Researcher: A phenylalanine on one strand of the target meets a cluster of aromatic side chains from our nanobody. The target is a thioredoxin from a Candidatus Bathyarchaeota archaeon, with this sequence: MHSEDFMRGILRAIDRYNMYRGKEANARLVFANRSKIIVEFTGPFCYSCGFYDWIDDLRYEFMDELNLDIKIASMDEVKLGVYNVVYTLG

The starting nanobody, numbered sequentially along its chain, is: EVQLVESGGGQVETGGSLRLSCQASGSISSFYSLAWFRQRPGKEREFVATIYNSDGSTTYGSSVKGRFTISRDNAKSTVYLQMNSLKPEDTAVYYCYALSYSSYSWGQGTQVTVSS

Co-folded model of the target and the binder:
């Protein structure tokens, strides 16, 4: 996959995610290379029992765009209501 | 592709301050975001700070929150990292990272050494 297609796929996935879920769980790209993607999530979702589903939903959007196996490697609350989530690429 | 050149690194005592600069070879007003990462001795490169183009908002790594400030000057095509209350643990090579809608770029890094 060309570098341009890779980056555009990541950003399309995030744009689709935010269009559908942005009021509950807004995602913004922090970092991307060929081995990992870091995403910042914000919103009220962090206080509900559905949090894992929401970061997992973005994992599926990435897999759809990139046609790669993608895993959630870690999450870290960097401040109240703001999470950095690391996705590893396959 | 855009080239990124960091400057402002050096040696400073614990409690001191430094300001890093990252100058881009072209306009930064169309990027998705600009960021700083660092690589401490024996560690992986880690996130320090990001500034987003869409709304100018910023986010920080937990280890630097309250001590570091990222900012930008679009007229100079430059991103800054103001580092205050420096600790020996902040010793690292600091890298500028530019994220566009089609690619990403790294600078070559600038060394910051904080002496005890």

Modeller: That is target F31, which touches binder F37, Y97 and W106. The site also includes neighbouring strand residues and a helix bearing E4, M7 and L11. Every structure and outcome here is computed, and none is confirmed by experiment.

Researcher: Is the first trial, Y101Q+Y104H, likely to make the binder stickier?

Modeller: No, likely far less sticky. In CDR3, Y101 rests on target L11, and Y104 on M7, A32 and N33. The variant has no reliable placement. Smaller, more polar side chains may cover this greasy patch poorly, though either substitution could be responsible.

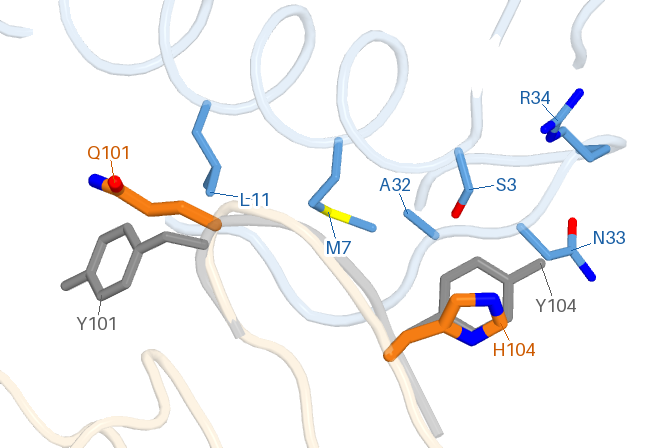
Y101Q+Y104H laid onto the earlier pose near target M7, L11, A32 and N33, with old side chains gray, new ones orange and target residues blue. These views use one predicted model apiece and draw its polar contacts as dashes; a bond that most other predictions lack is treated as absent in the text.

Researcher: Before I order Y32F+Y97F, does it hurt binding?

Modeller: Yes, predicted binding suffers badly. Y32 in CDR1 touches target L11 and L29 and hydrogen-bonds to the L29 backbone. Y97 in CDR3 lies against target F31 and bonds to the A32 backbone. With both hydroxyls gone, no convincing complex forms, so at least one may matter.

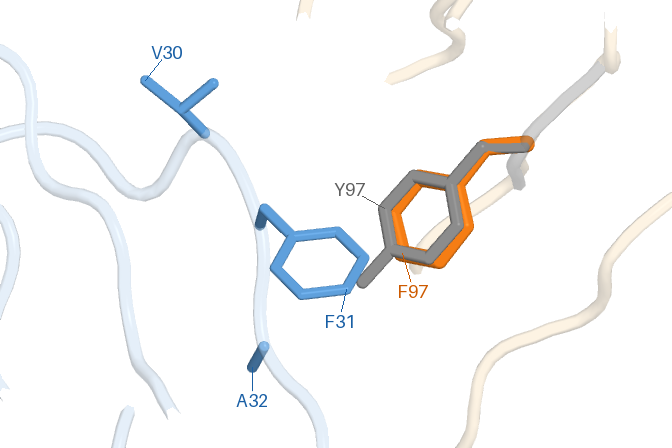
Y97F superimposed on the earlier pose, beside target V30, F31 and A32.

Researcher: Could L99Y weaken the interaction?

Modeller: Yes, it likely weakens it greatly. L99 in CDR3 nestles against target M7 and L29, where helix meets strand. The tyrosine variant fails to dock convincingly, perhaps because the space cannot take a long, rigid ring.

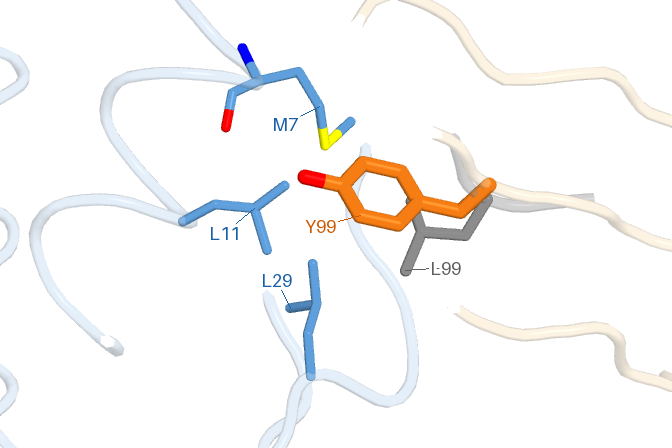
L99Y overlaid on the earlier pose, with target M7, L11 and L29.

Researcher: What happens to affinity with Y52Q+S57R?

Modeller: Predicted affinity falls sharply. In CDR2, Y52 leans on target R28 and bonds to the L29 backbone, while S57 hydrogen-bonds to R28. The variant's position is uncertain. Losing the ring or putting a positive charge beside R28 could each explain that.

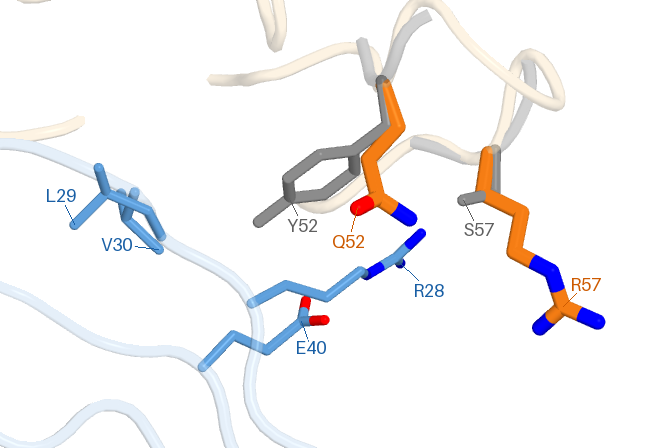
Y52Q+S57R placed on the earlier pose, near target R28, L29, V30 and E40.

Researcher: Should Y101I+S103T be considered a gain-of-binding variant?

Modeller: No, it is predicted to lose binding. Isoleucine keeps the contact with target L11. Binder S103, also in CDR3, only grazes M7, and threonine grazes S3 as well. The contacts don't explain the loss, and the incumbent is still the starting design.

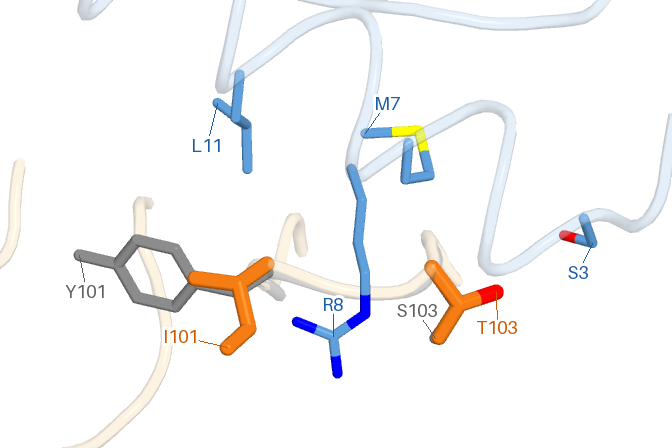
Y101I+S103T beside target S3, M7, R8 and L11.

Researcher: Is S57Y likely to make the binder stickier?

Modeller: Yes, likely stickier. Serine's hydrogen bond to target R28 gives way to a ring that lies against R28 and E40 and hydrogen-bonds to E40. Binder Y52 also gains contact with L29. Tyrosine probably suits this charged pair because it can cover their carbon stems and still offer a polar tip. This becomes the incumbent.

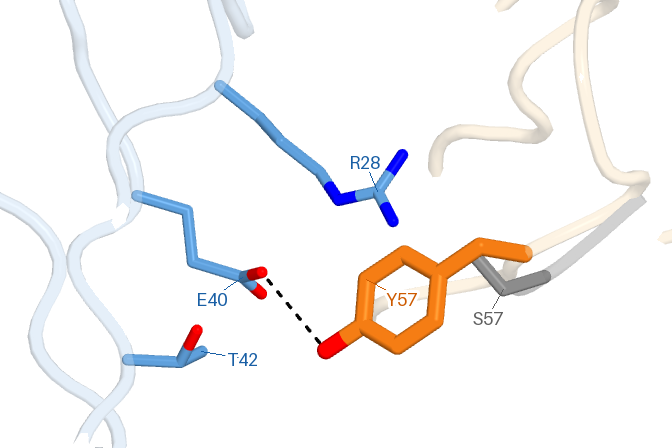
S57Y with target R28, E40 and T42.

Researcher: Before Y52I+Y97I goes on the order sheet, does it hurt binding?

Modeller: Yes, severely, in the prediction. Both tyrosines combine packing with a hydrogen bond to the target backbone, Y52 at L29 and Y97 at A32. Isoleucine has neither ring nor hydroxyl, and no dependable pose emerges. This trial cannot apportion the loss.

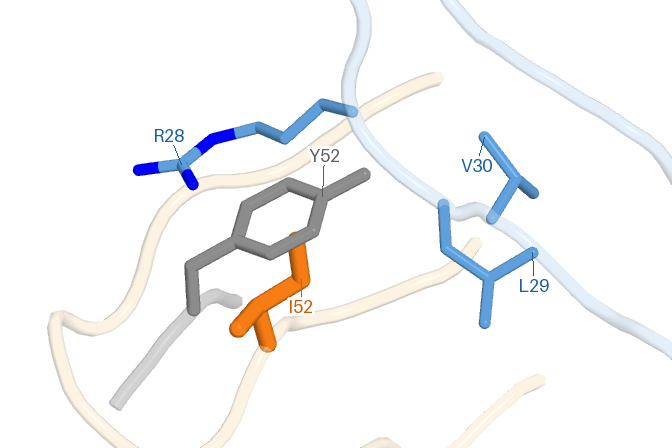
Y52I next to target R28, L29 and V30.

Researcher: Could Y97I alone weaken the interaction?

Modeller: Yes, it likely weakens it a great deal. Without the tyrosine that meets target F31 and the A32 backbone, the binder has no trustworthy placement. This incumbent appears to depend on those contacts.

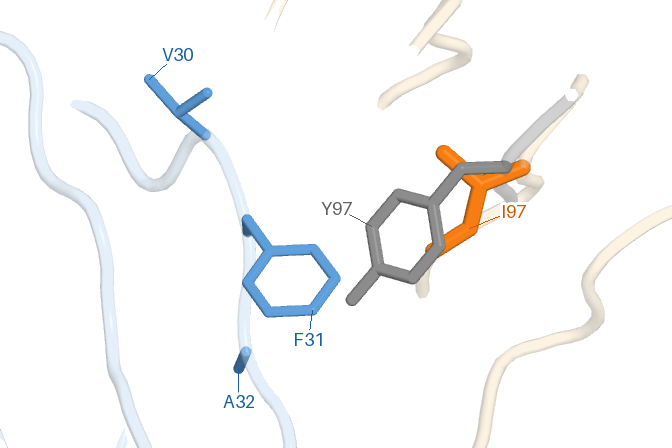
Y97I set onto the earlier pose, by target V30, F31 and A32.

Researcher: What does Y32E do to affinity?

Modeller: Computed affinity drops steeply. A ring that covers target L11 and L29 and bonds to the L29 backbone becomes a carboxylate, and no clear binding mode remains. Burying a charge against leucines is probably costly.

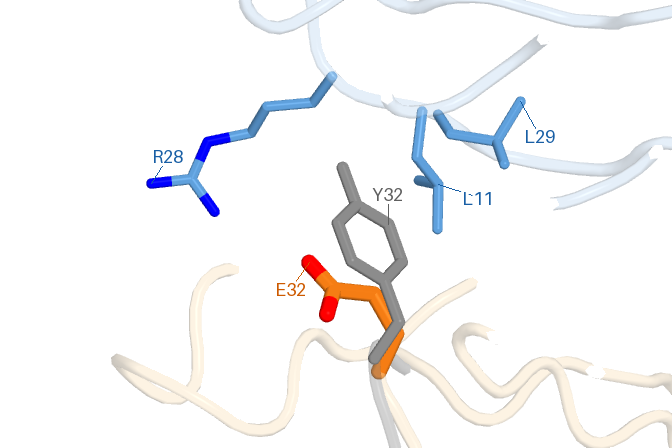
Y32E near target L11, R28 and L29.

Researcher: Does Y32F+Y52L count as a gain of binding?

Modeller: No, the predicted loss is large. Both tyrosines touch target L29 and hydrogen-bond to its backbone. The replacements remain hydrophobic, yet the complex is poorly defined. That suggests greasiness alone is insufficient here, although neither substitution is isolated.

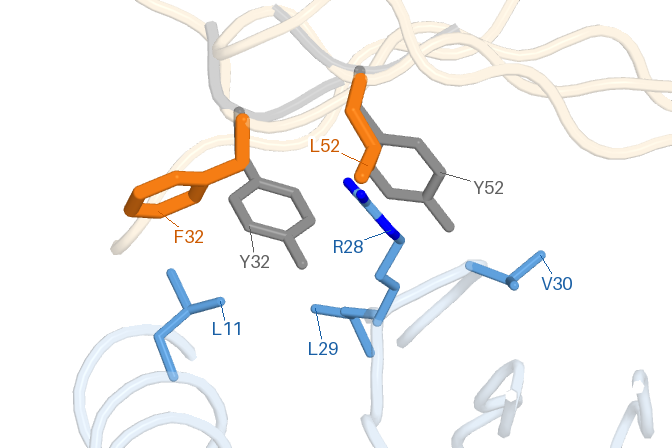
Y32F+Y52L laid over the earlier pose, with target L11, R28, L29 and V30.

Researcher: Would Y52R make the binder stickier?

Modeller: No, likely much less sticky. The tyrosine's contacts with target R28 and L29 give way to an unresolved pose. Arginine could repel R28, but every variant lacking Y52 fares badly, so losing the tyrosine may be the common cause.

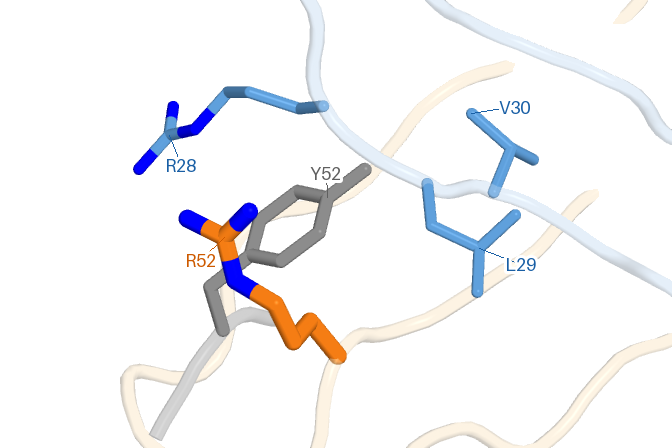
Y52R alongside target R28, L29 and V30.

Researcher: If I order the binder with F31L+N53T, does binding suffer?

Modeller: No, it is actually predicted to improve. Binder F31 is in CDR1 and N53 in CDR2, and neither position holds a lasting target contact before or after. The contacts offer no explanation, though an effect on the loops carrying binder Y32 and Y52 is conceivable. Both substitutions join S57Y in the incumbent.

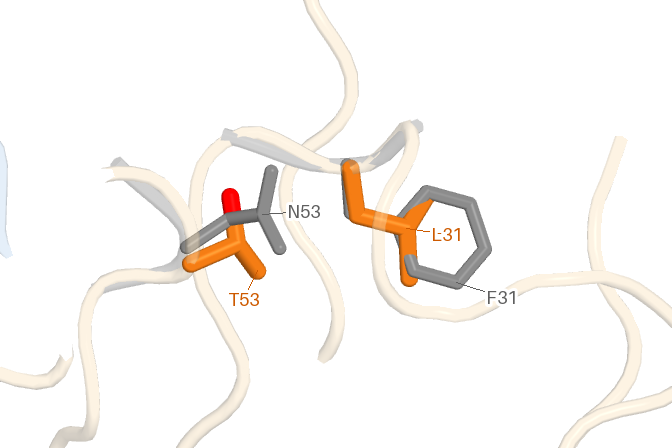
F31L+N53T, with no target residue close enough to be drawn.

Researcher: Could Y52Q+Y97R weaken the interaction?

Modeller: Yes, it likely weakens it drastically. The rings against target R28, L29 and F31 become flexible polar chains, and no credible docking remains. Both replacements can hydrogen-bond, so that ability alone seems inadequate at one position or both.

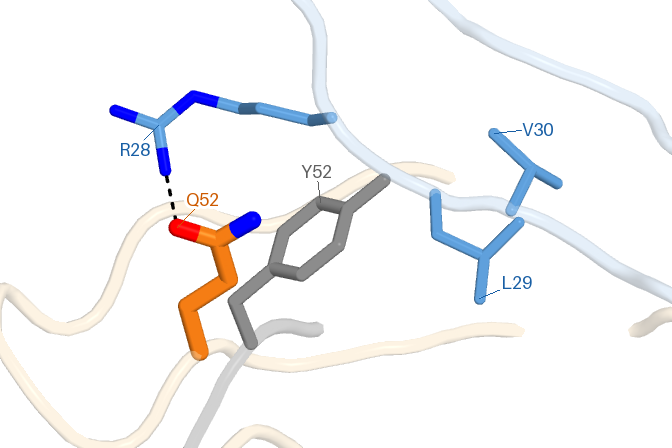
Y52Q beside target R28, L29 and V30.

Researcher: What happens to affinity when T50P is introduced?

Modeller: Modelled affinity falls. T50 in CDR2 just brushes target V30, and proline loses that touch. In the incumbent, framework S62 hydrogen-bonds to target D76 and touches V78, and both contacts also go. Proline lacks a backbone NH and may distort the binder locally. The incumbent stays.

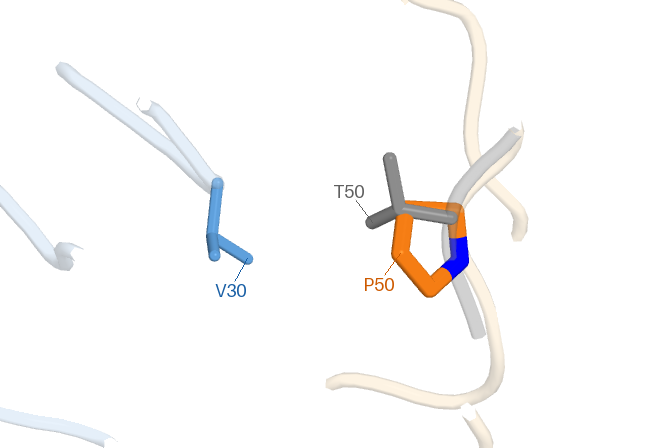
T50P near target V30.

Researcher: Should Y97I on the present incumbent be considered a gain-of-binding variant?

Modeller: No, predicted binding is about neutral. Isoleucine makes no lasting contact, but binder Y104 takes over the packing on target F31 and the bond to the A32 backbone, while giving up its packing on A32. Binder S102 gains target R8, and S62 loses D76 and V78. The same substitution is very costly without F31L+N53T, so its effect seems to depend on background, perhaps on whether Y104 can step in. The incumbent keeps Y97.

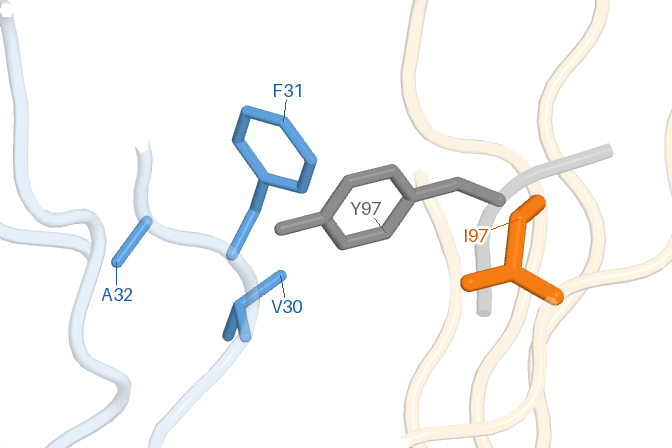
Y97I with target V30, F31 and A32.

Researcher: Is D55S+Y57F likely to make the binder stickier?

Modeller: No, likely far less sticky. In CDR2, D55 forms a salt bridge with target R28, and serine makes no steady contact. Phenylalanine still lies against R28 but loses the packing and hydrogen bond with E40. Binder S62 also leaves V78. The polar partnerships probably matter, but their shares are unknown.

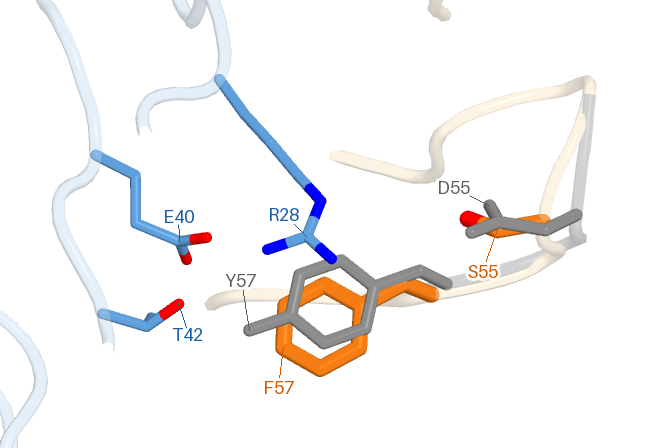
D55S+Y57F near target R28, E40 and T42.

Researcher: Before I order S102A, does it hurt binding?

Modeller: No, it is expected to be essentially neutral. Serine and alanine at this CDR3 position both touch target E4, so the hydroxyl appears dispensable. The incumbent is unchanged.

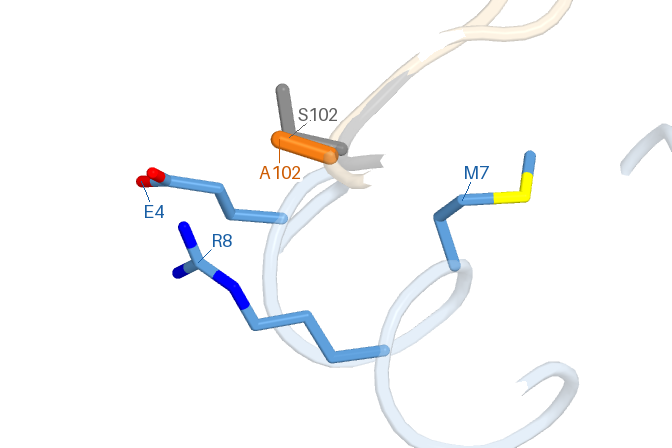
S102A by target E4, M7 and R8.

Researcher: Which design is best overall?

Modeller: The one carrying F31L+N53T+S57Y. Its predicted binding is far better than the start's, with moderate confidence in the interface. Its sequence is: EVQLVESGGGQVETGGSLRLSCQASGSISSLYSLAWFRQRPGKEREFVATIYTSDGYTTYGSSVKGRFTISRDNAKSTVYLQMNSLKPEDTAVYYCYALSYSSYSWGQGTQVTVSS

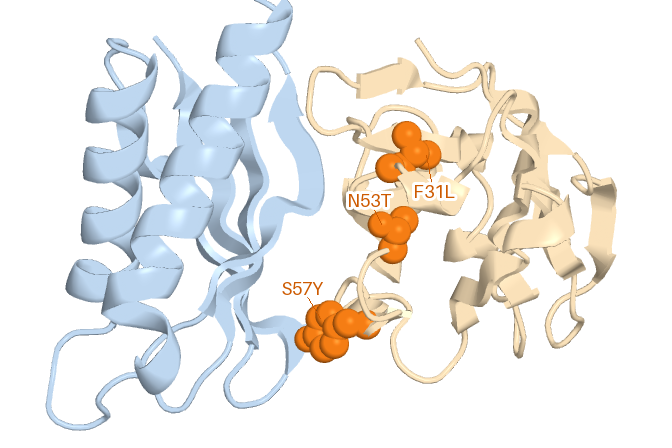
The whole final complex, target pale blue and binder pale orange, with side chains that differ from the start as orange spheres.

Researcher: What does this target want from a binder?

Modeller: The predictions favor tyrosines at binder positions 32 and 52, packing on target L29 and hydrogen-bonding to its backbone. They favor a tyrosine meeting target F31 and the A32 backbone, normally Y97, though Y104 can stand in on one background. Framework F37, F47 and W106 cover target V30 and F31, but are untested.

At target R28 and E40, they favor binder Y57, with D55 supplying a negative charge and T59 another hydrogen bond. Against the helix, they favor a compact hydrophobic L99, flanked by Y101 and Y104, while position 102 accepts serine or alanine. Binder L31 and T53 help as a pair without steady contact.

The predictions argue against a charge at binder position 32 or 52, tyrosine at 99, proline at 50, and stripping the polar groups from 55 and 57 together.